Side-chain swaps in an antibody Fv against Fibrobacter pyridoxamine 5'-phosphate oxidase

Target oxidase: MSFIDDMFSPHPQRDEVLFAVVSGGNWGRLPSGYVLCSDGRIYLYKKATLNTSWNLLGTNSKMAEEVAELIKVNDNRISALPEDTFCQGITDGCFTEILFSGKHCVSYMIEHCPDTEEIIFWHNEIVRCIREYGYLQDYPLLERRS

Starting Fv: VH: EVQLQESGPSLVKPSQTLSLTCSVTGDSVTDDKWSWIRKFPGNKLEYMGYILPNGSTGYHPSLKSRISITRDTSKNQYYLQLNSVTTEDTATYYCASLRLAVWGAGTTVTVSS VL: DIVLTQSPATLSVTPGDSVSLSCRASQSIFNALHWYQQKSHESPRLLIKYASALHSGIPSRFSGSGSGTDFTLSINSVETEDFGMYFCQQSFSELPTFGGGTKLEIK

Backbone model:
Amino acid sequence: MSFIDDMFSPHPQRDEVLFAVVSGGNWGRLPSGYVLCSDGRIYLYKKATLNTSWNLLGTNSKMAEEVAELIKVNDNRISALPEDTFCQGITDGCFTEILFSGKHCVSYMIEHCPDTEEIIFWHNEIVRCIREYGYLQDYPLLERRS
Amino acid sequence: EVQLQESGPSLVKPSQTLSLTCSVTGDSVTDDKWSWIRKFPGNKLEYMGYILPNGSTGYHPSLKSRISITRDTSKNQYYLQLNSVTTEDTATYYCASLRLAVWGAGTTVTVSS
Amino acid sequence: DIVLTQSPATLSVTPGDSVSLSCRASQSIFNALHWYQQKSHESPRLLIKYASALHSGIPSRFSGSGSGTDFTLSINSVETEDFGMYFCQQSFSELPTFGGGTKLEIK
């Protein structure tokens, strides 16, 4: 079950996406998140019961170039991230899916699951970069919980 | 090509306010994270603070009560104001973008009676 | 705060020697460690980003390695223009910190 695989529509194609984060619960919480395209478009995404909304926050090609360079320079670490991390024994938790260009990571309870520390680090590095350009100020960084 | 140039006084008396200007060319002061960094005698570097594209700032905790970083978009400049200086504020002050790997030449400020 | 401890404080070498400079972080910072050179009367110059990636225009005699807490800058065959200060800087936290520096000087 993949929120990211289901969200793409005629607006951004998957091959246009540089970075995406989508979260949703097991039951009843509809997927929502944000998407940065290689050309610098940044969207909020929200799946609703009857339709899907894509809200363009802005376009900044310098921001996209910086994020692309960060991923490229660190490809040896990012490409080796675990694709699936799952925290046993928690019910009614949240899935978080992160797309780092061509790398797709799926986590159940990302802040609690073992083996997610480096996934969280690279997520936070990219979000900090996006925040420095004035977007996503209200979206909290992820924190590893023990 | 992005270039940064600091300007301001080289001598400030204790208890006064240190005011420095960074002139930015080749980029907009609203398009990057702009920083002030200082190097003390003895070669210790201290990151002082930043201003973001949306105007938000962040400051080193030890300076928070007396530092201010602002900008003027029409002049494409950003500024450092450090209140109530002491001789411990004697340093070379740099404006910089760490992301762009661009630093000004630095300006040496001496705080002395 | 993340403390970066550089060692040695001073390295005295002859041009042509190969050297290694150490930077140790007080906690894991993955590879969010960058190396700068500062010569006398100049501003800092980025050499290595993300522990091992050579910055554009930097000679290939410079290299970096390490991750987690222990990082090394290596200079293969030091040249006369390489003398000066070397700093590490972390970007793991919102506010960067710098190491205390290593002075590379002529023997």

The site was mostly helical, spanning target residues Lys62 to Arg77 and Glu117 to Tyr133, plus the adjoining loop. Binder residues are marked HC (heavy chain) or LC (light chain) and numbered sequentially along each chain; unmarked residues are the target's. All structures and outcomes here were computed, so better and worse refer to predictions and not to measured affinities. Each variant was compared with the working design, the best one up to that point.

1. The first swap put tyrosine in place of HC Arg99, a CDR-H3 residue that formed a salt bridge with Glu66, hydrogen-bonded to Tyr133 and lay near the like charge of Lys62. The variant was predicted to bind far worse. No reliable pose emerged, plausibly because a neutral ring could not replace the charge pairing.

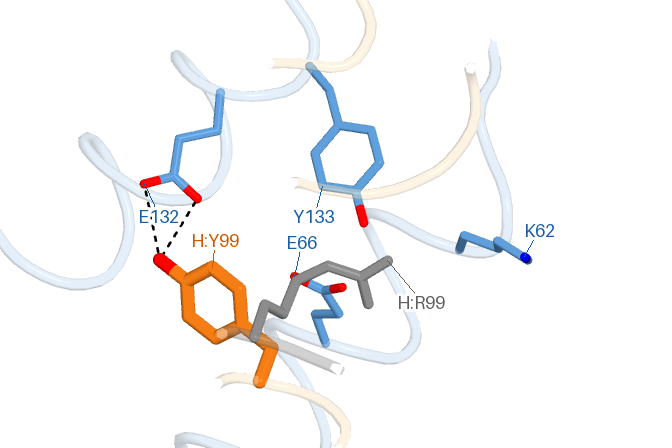
Tyrosine (orange) in place of HC Arg99 (gray), with target residues Lys62, Glu66, Glu132 and Tyr133 (blue). The close-ups each come from a single predicted structure, whose polar contacts are dashed; the text follows the consensus of the predictions, so the two can differ.

2. Serine in place of HC Arg99 shortened the side chain that reached Glu66 and Tyr133. The modelled interface deteriorated sharply, and the binding mode became uncertain. Any relief of repulsion from Lys62 apparently counted for less than the lost contacts.

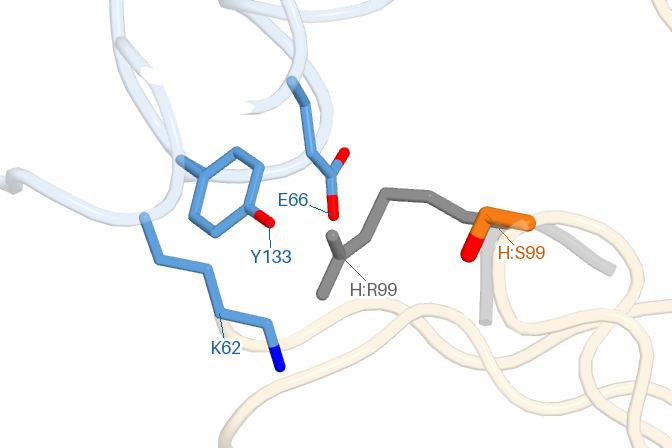
Serine in place of HC Arg99, with Lys62, Glu66 and Tyr133.

3. In CDR-L3, asparagine went in place of LC Ser91, which only grazed Glu125. This variant came out far behind in the prediction and could not be placed with confidence. So faint a contact hardly explained the loss, though the larger amide may have lacked room.

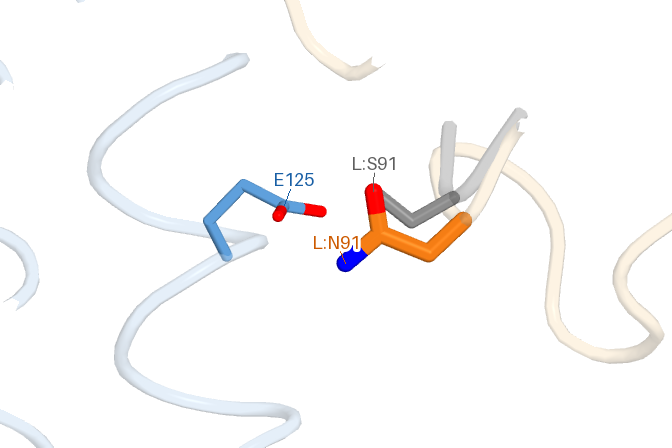
Asparagine in place of LC Ser91 near Glu125, overlaid on the earlier design's pose.

4. Leucine in place of HC Pro53 changed a CDR-H2 residue resting against Glu132 and Tyr133. It scored far below the working design, with no dependable pose. Leucine may have been too long for the space the compact proline occupied.

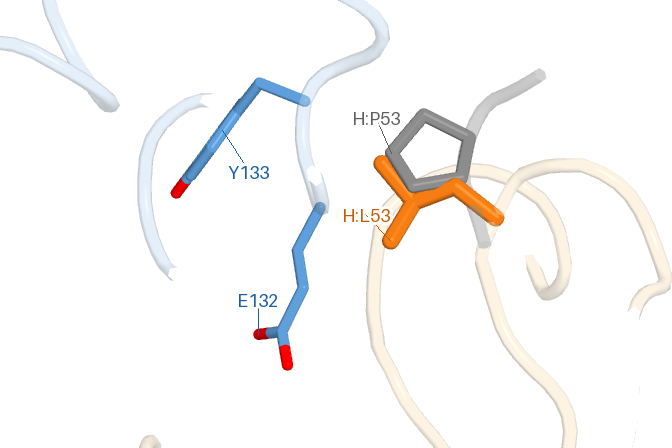
Leucine in place of HC Pro53, beside Glu132 and Tyr133.

5. Tryptophan in place of HC Arg99 exchanged the partner of Glu66 and Tyr133 for a broad aromatic ring. The swap was expected to reduce affinity greatly. Its contacts could not be trusted, but added surface seemed no substitute for a positive charge.

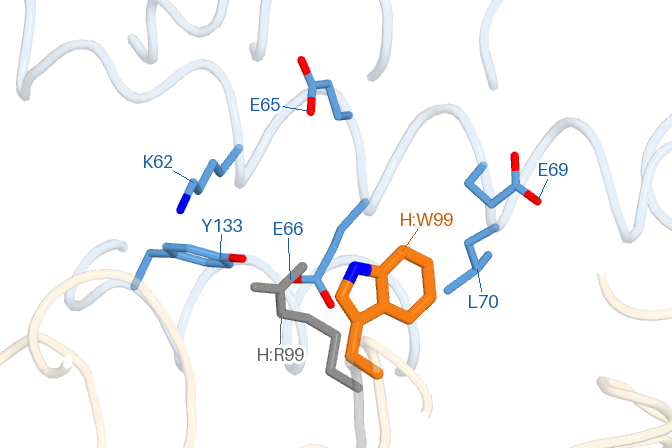
Tryptophan in place of HC Arg99, with Lys62, Glu65, Glu66, Glu69, Leu70 and Tyr133.

6. In CDR-L1, arginine was put in place of LC Phe30, whose ring lay against Glu117, Glu118 and Phe121. Predicted binding was much worse, and no convincing pose was found. Despite the nearby glutamates, ring packing against Phe121 probably mattered more than an opposite charge.

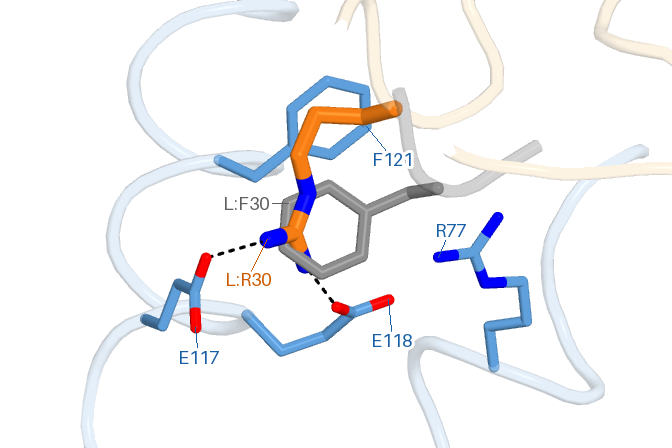
Arginine in place of LC Phe30, with Arg77, Glu117, Glu118 and Phe121.

7. Alanine went in place of LC Tyr50, a CDR-L2 residue that contacted Leu70, Val73, Asn74 and Trp122 and hydrogen-bonded to Glu125. The variant fell far behind in the prediction and had no well-defined pose. A methyl group presumably could not bridge the two helical stretches as the ring and its hydroxyl had.

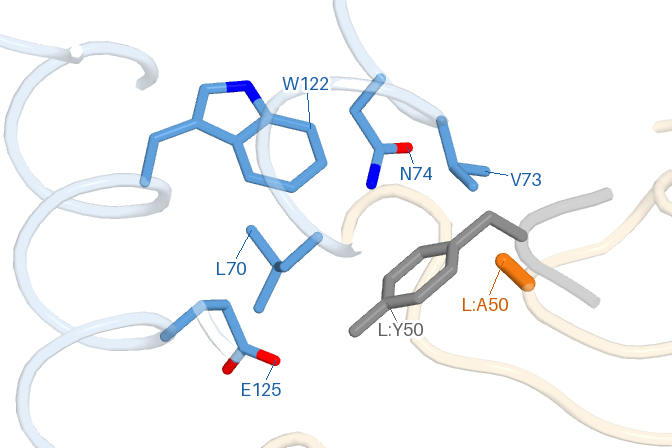
Alanine in place of LC Tyr50, with Leu70, Val73, Asn74, Trp122 and Glu125.

8. Glutamine in place of HC Arg99 offered a fairly long, neutral hydrogen-bond donor where arginine had engaged Glu66 and Tyr133. It scored far below the working design, again without a trustworthy pose. Aromatic, small and polar replacements had now fared alike, pointing to arginine's charge and reach as the likely requirement.

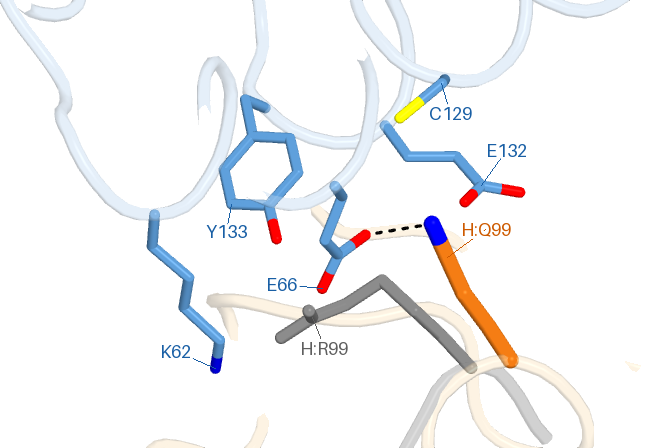
Glutamine in place of HC Arg99, with Lys62, Glu66, Cys129, Glu132 and Tyr133.

9. Tyrosine in place of LC Ser91 brought a large ring to the position that brushed Glu125. The modelled interface deteriorated severely, leaving the pose in doubt. Both replacements here were bigger than serine, which suggested a limit on space.

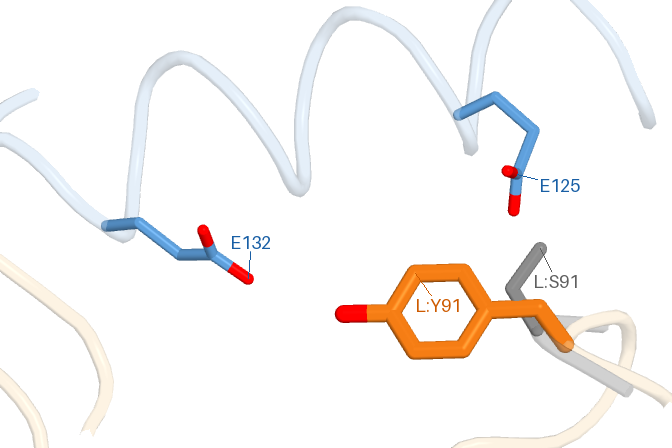
Tyrosine in place of LC Ser91, with Glu125 and Glu132.

10. Valine went in place of HC Pro53, the residue lying against Glu132 and Tyr133. This variant was predicted to bind better and became the working design. Valine kept both contacts and added a main-chain hydrogen bond with the backbone of Glu132. Proline lacks a backbone NH, so the gain may have come from supplying one while staying compact.

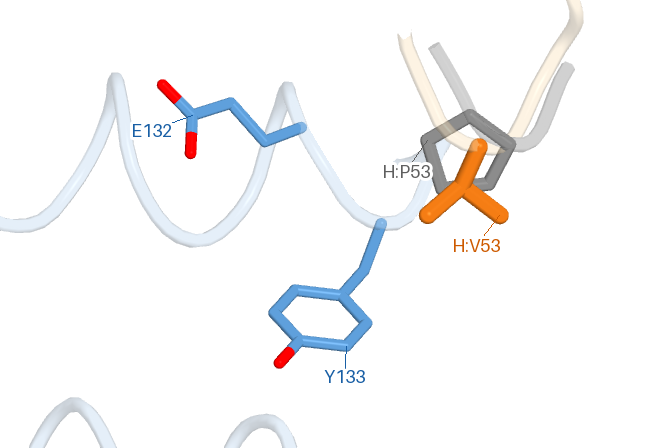
Valine in place of HC Pro53, beside Glu132 and Tyr133.

11. Isoleucine in place of HC Val53 added a carbon to the residue that touched Glu132 and Tyr133 and bonded to the Glu132 backbone. It came out behind in the prediction. The packing remained but the hydrogen bond disappeared, perhaps because the extra bulk held the backbones apart.

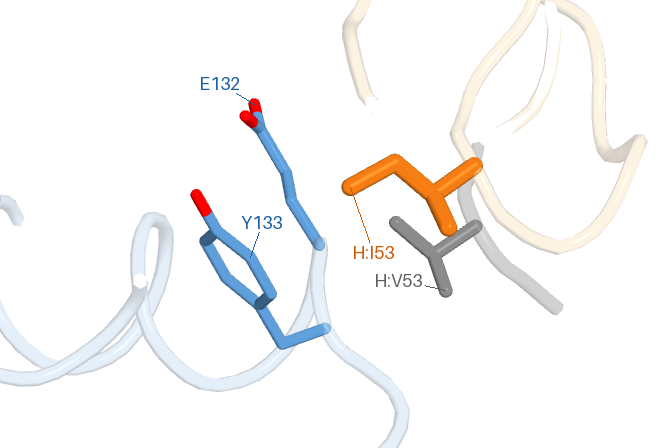
Isoleucine in place of HC Val53, beside Glu132 and Tyr133.

12. Phenylalanine in place of HC Val53 set an aromatic ring where valine had met Glu132 and Tyr133. The swap was expected to reduce affinity steeply, and it gave no credible pose. Together with leucine and isoleucine, it suggested little room for anything larger than valine.

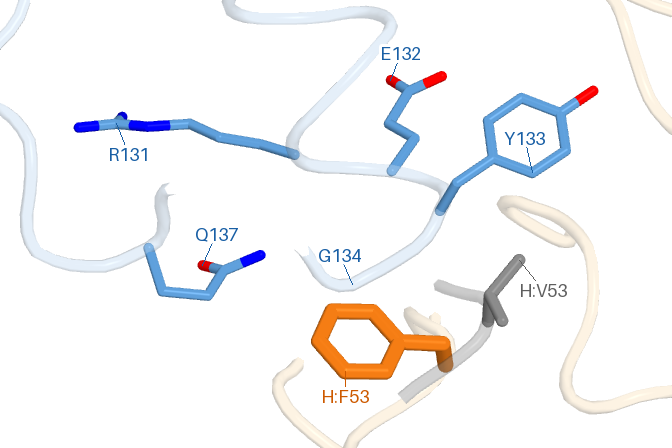
Phenylalanine in place of HC Val53, with Arg131, Glu132, Tyr133, Gly134 and Gln137.

13. Histidine went in place of LC Phe30, the ring against Glu117, Glu118 and Phe121. The modelled interface improved, and the swap joined HC Val53 in the working design. Histidine contacted Arg77, Glu118, Phe121 and Trp122 and hydrogen-bonded to Glu118, so a polar ring probably suited this partly acidic, partly aromatic patch. Elsewhere, HC Asp31 met Lys62 and LC Ser67 bonded to Arg77, while LC Ala32 left Phe121 and HC Val53 lost its packing and backbone bond with Glu132.

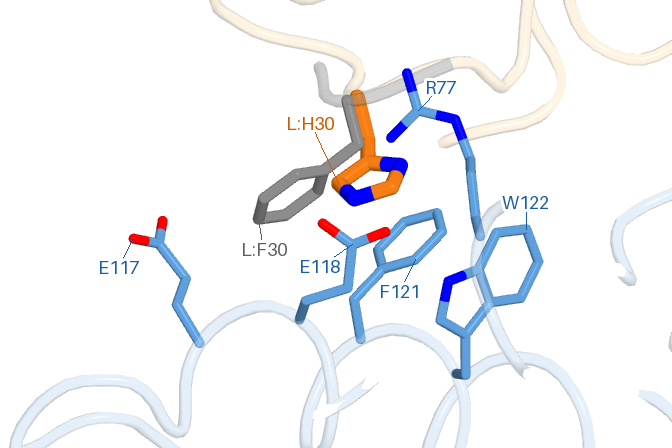
Histidine in place of LC Phe30, with Arg77, Glu117, Glu118, Phe121 and Trp122.

14. Serine in place of LC Asn31 trimmed a CDR-L1 residue that hydrogen-bonded to Asn74 and touched Arg77 and Trp122. The variant scored above the working design and replaced it. Serine kept only the Arg77 contact, but HC Asp32 gained a salt bridge to Lys62, LC Ala32 returned to Phe121, and LC Tyr50 regained its bond to Glu125. In exchange, LC Tyr50 lost Val73 and LC Ser67 lost its bond to Arg77. The smaller residue may have let its neighbors settle more favorably.

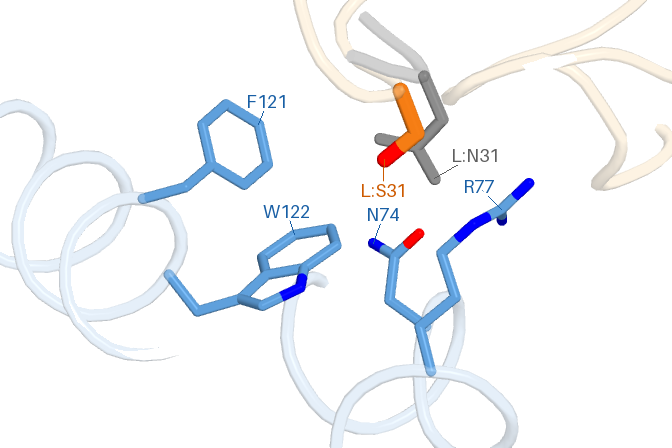
Serine in place of LC Asn31, with Asn74, Arg77, Phe121 and Trp122.

15. Isoleucine went in place of LC Lys49, a framework residue whose initial salt bridge with Glu69 had dwindled to a marginal contact. This variant was predicted to bind far worse. Isoleucine rested against Val73, and the contacts alone did not explain so large a drop. Lysine may have provided longer-range attraction to this acidic surface.

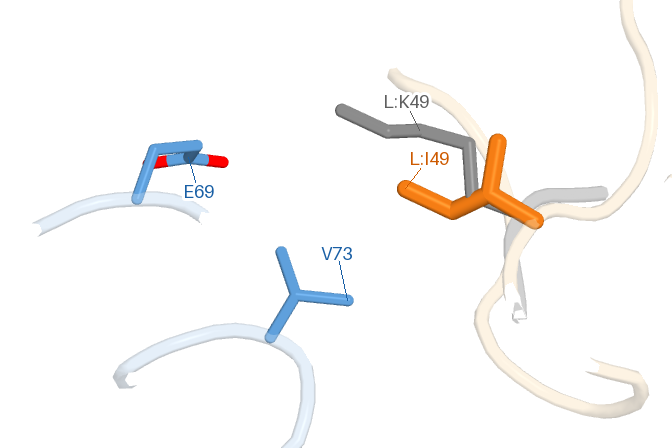
Isoleucine in place of LC Lys49, with Glu69 and Val73.

16. Asparagine in place of HC Asp31 neutralized a CDR-H1 residue that lay against Lys62 in a salt bridge. Predicted binding was about the same, and the aspartate stayed. Asparagine made a backbone hydrogen bond with Lys62, while HC Asp32 also lost its salt bridge. Either the new bond compensated or these charge pairs may have contributed little.

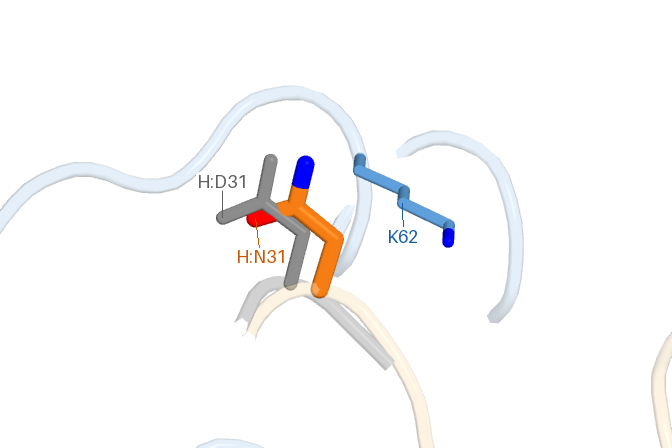
Asparagine in place of HC Asp31, beside Lys62.

The best design carried valine in place of HC Pro53, histidine in place of LC Phe30 and serine in place of LC Asn31. It was predicted to bind far better than the starting Fv, with a confidently modelled interface.

Final Fv: VH: EVQLQESGPSLVKPSQTLSLTCSVTGDSVTDDKWSWIRKFPGNKLEYMGYILVNGSTGYHPSLKSRISITRDTSKNQYYLQLNSVTTEDTATYYCASLRLAVWGAGTTVTVSS VL: DIVLTQSPATLSVTPGDSVSLSCRASQSIHSALHWYQQKSHESPRLLIKYASALHSGIPSRFSGSGSGTDFTLSINSVETEDFGMYFCQQSFSELPTFGGGTKLEIK

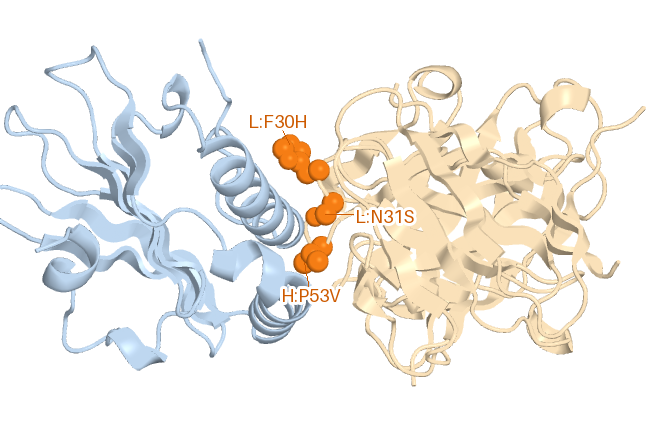
The final complex, with the target pale blue, the binder pale orange and the changed side chains as orange spheres.

On the heavy chain, the predictions favored arginine at HC 99, pairing with Glu66 and bonding to Tyr133, and a compact valine at HC 53, close to the Glu132 backbone. HC Lys33 and HC Leu52 also met Glu132 but were never varied. Aspartates in CDR-H1 surrounded Lys62, although the charge at HC 31 appeared dispensable.

On the light chain, they favored tyrosine at LC 50 to span Leu70, Asn74, Trp122 and Glu125, a hydrogen-bonding ring at LC 30 for Glu118 and Phe121, small serines at LC 31 and LC 91, and lysine at LC 49. The changes to avoid, by these predictions, were neutralizing HC 99, going larger than valine at HC 53 or serine at LC 91, removing the ring at LC 30 or LC 50, and trading LC Lys49 for a hydrophobic residue such as isoleucine.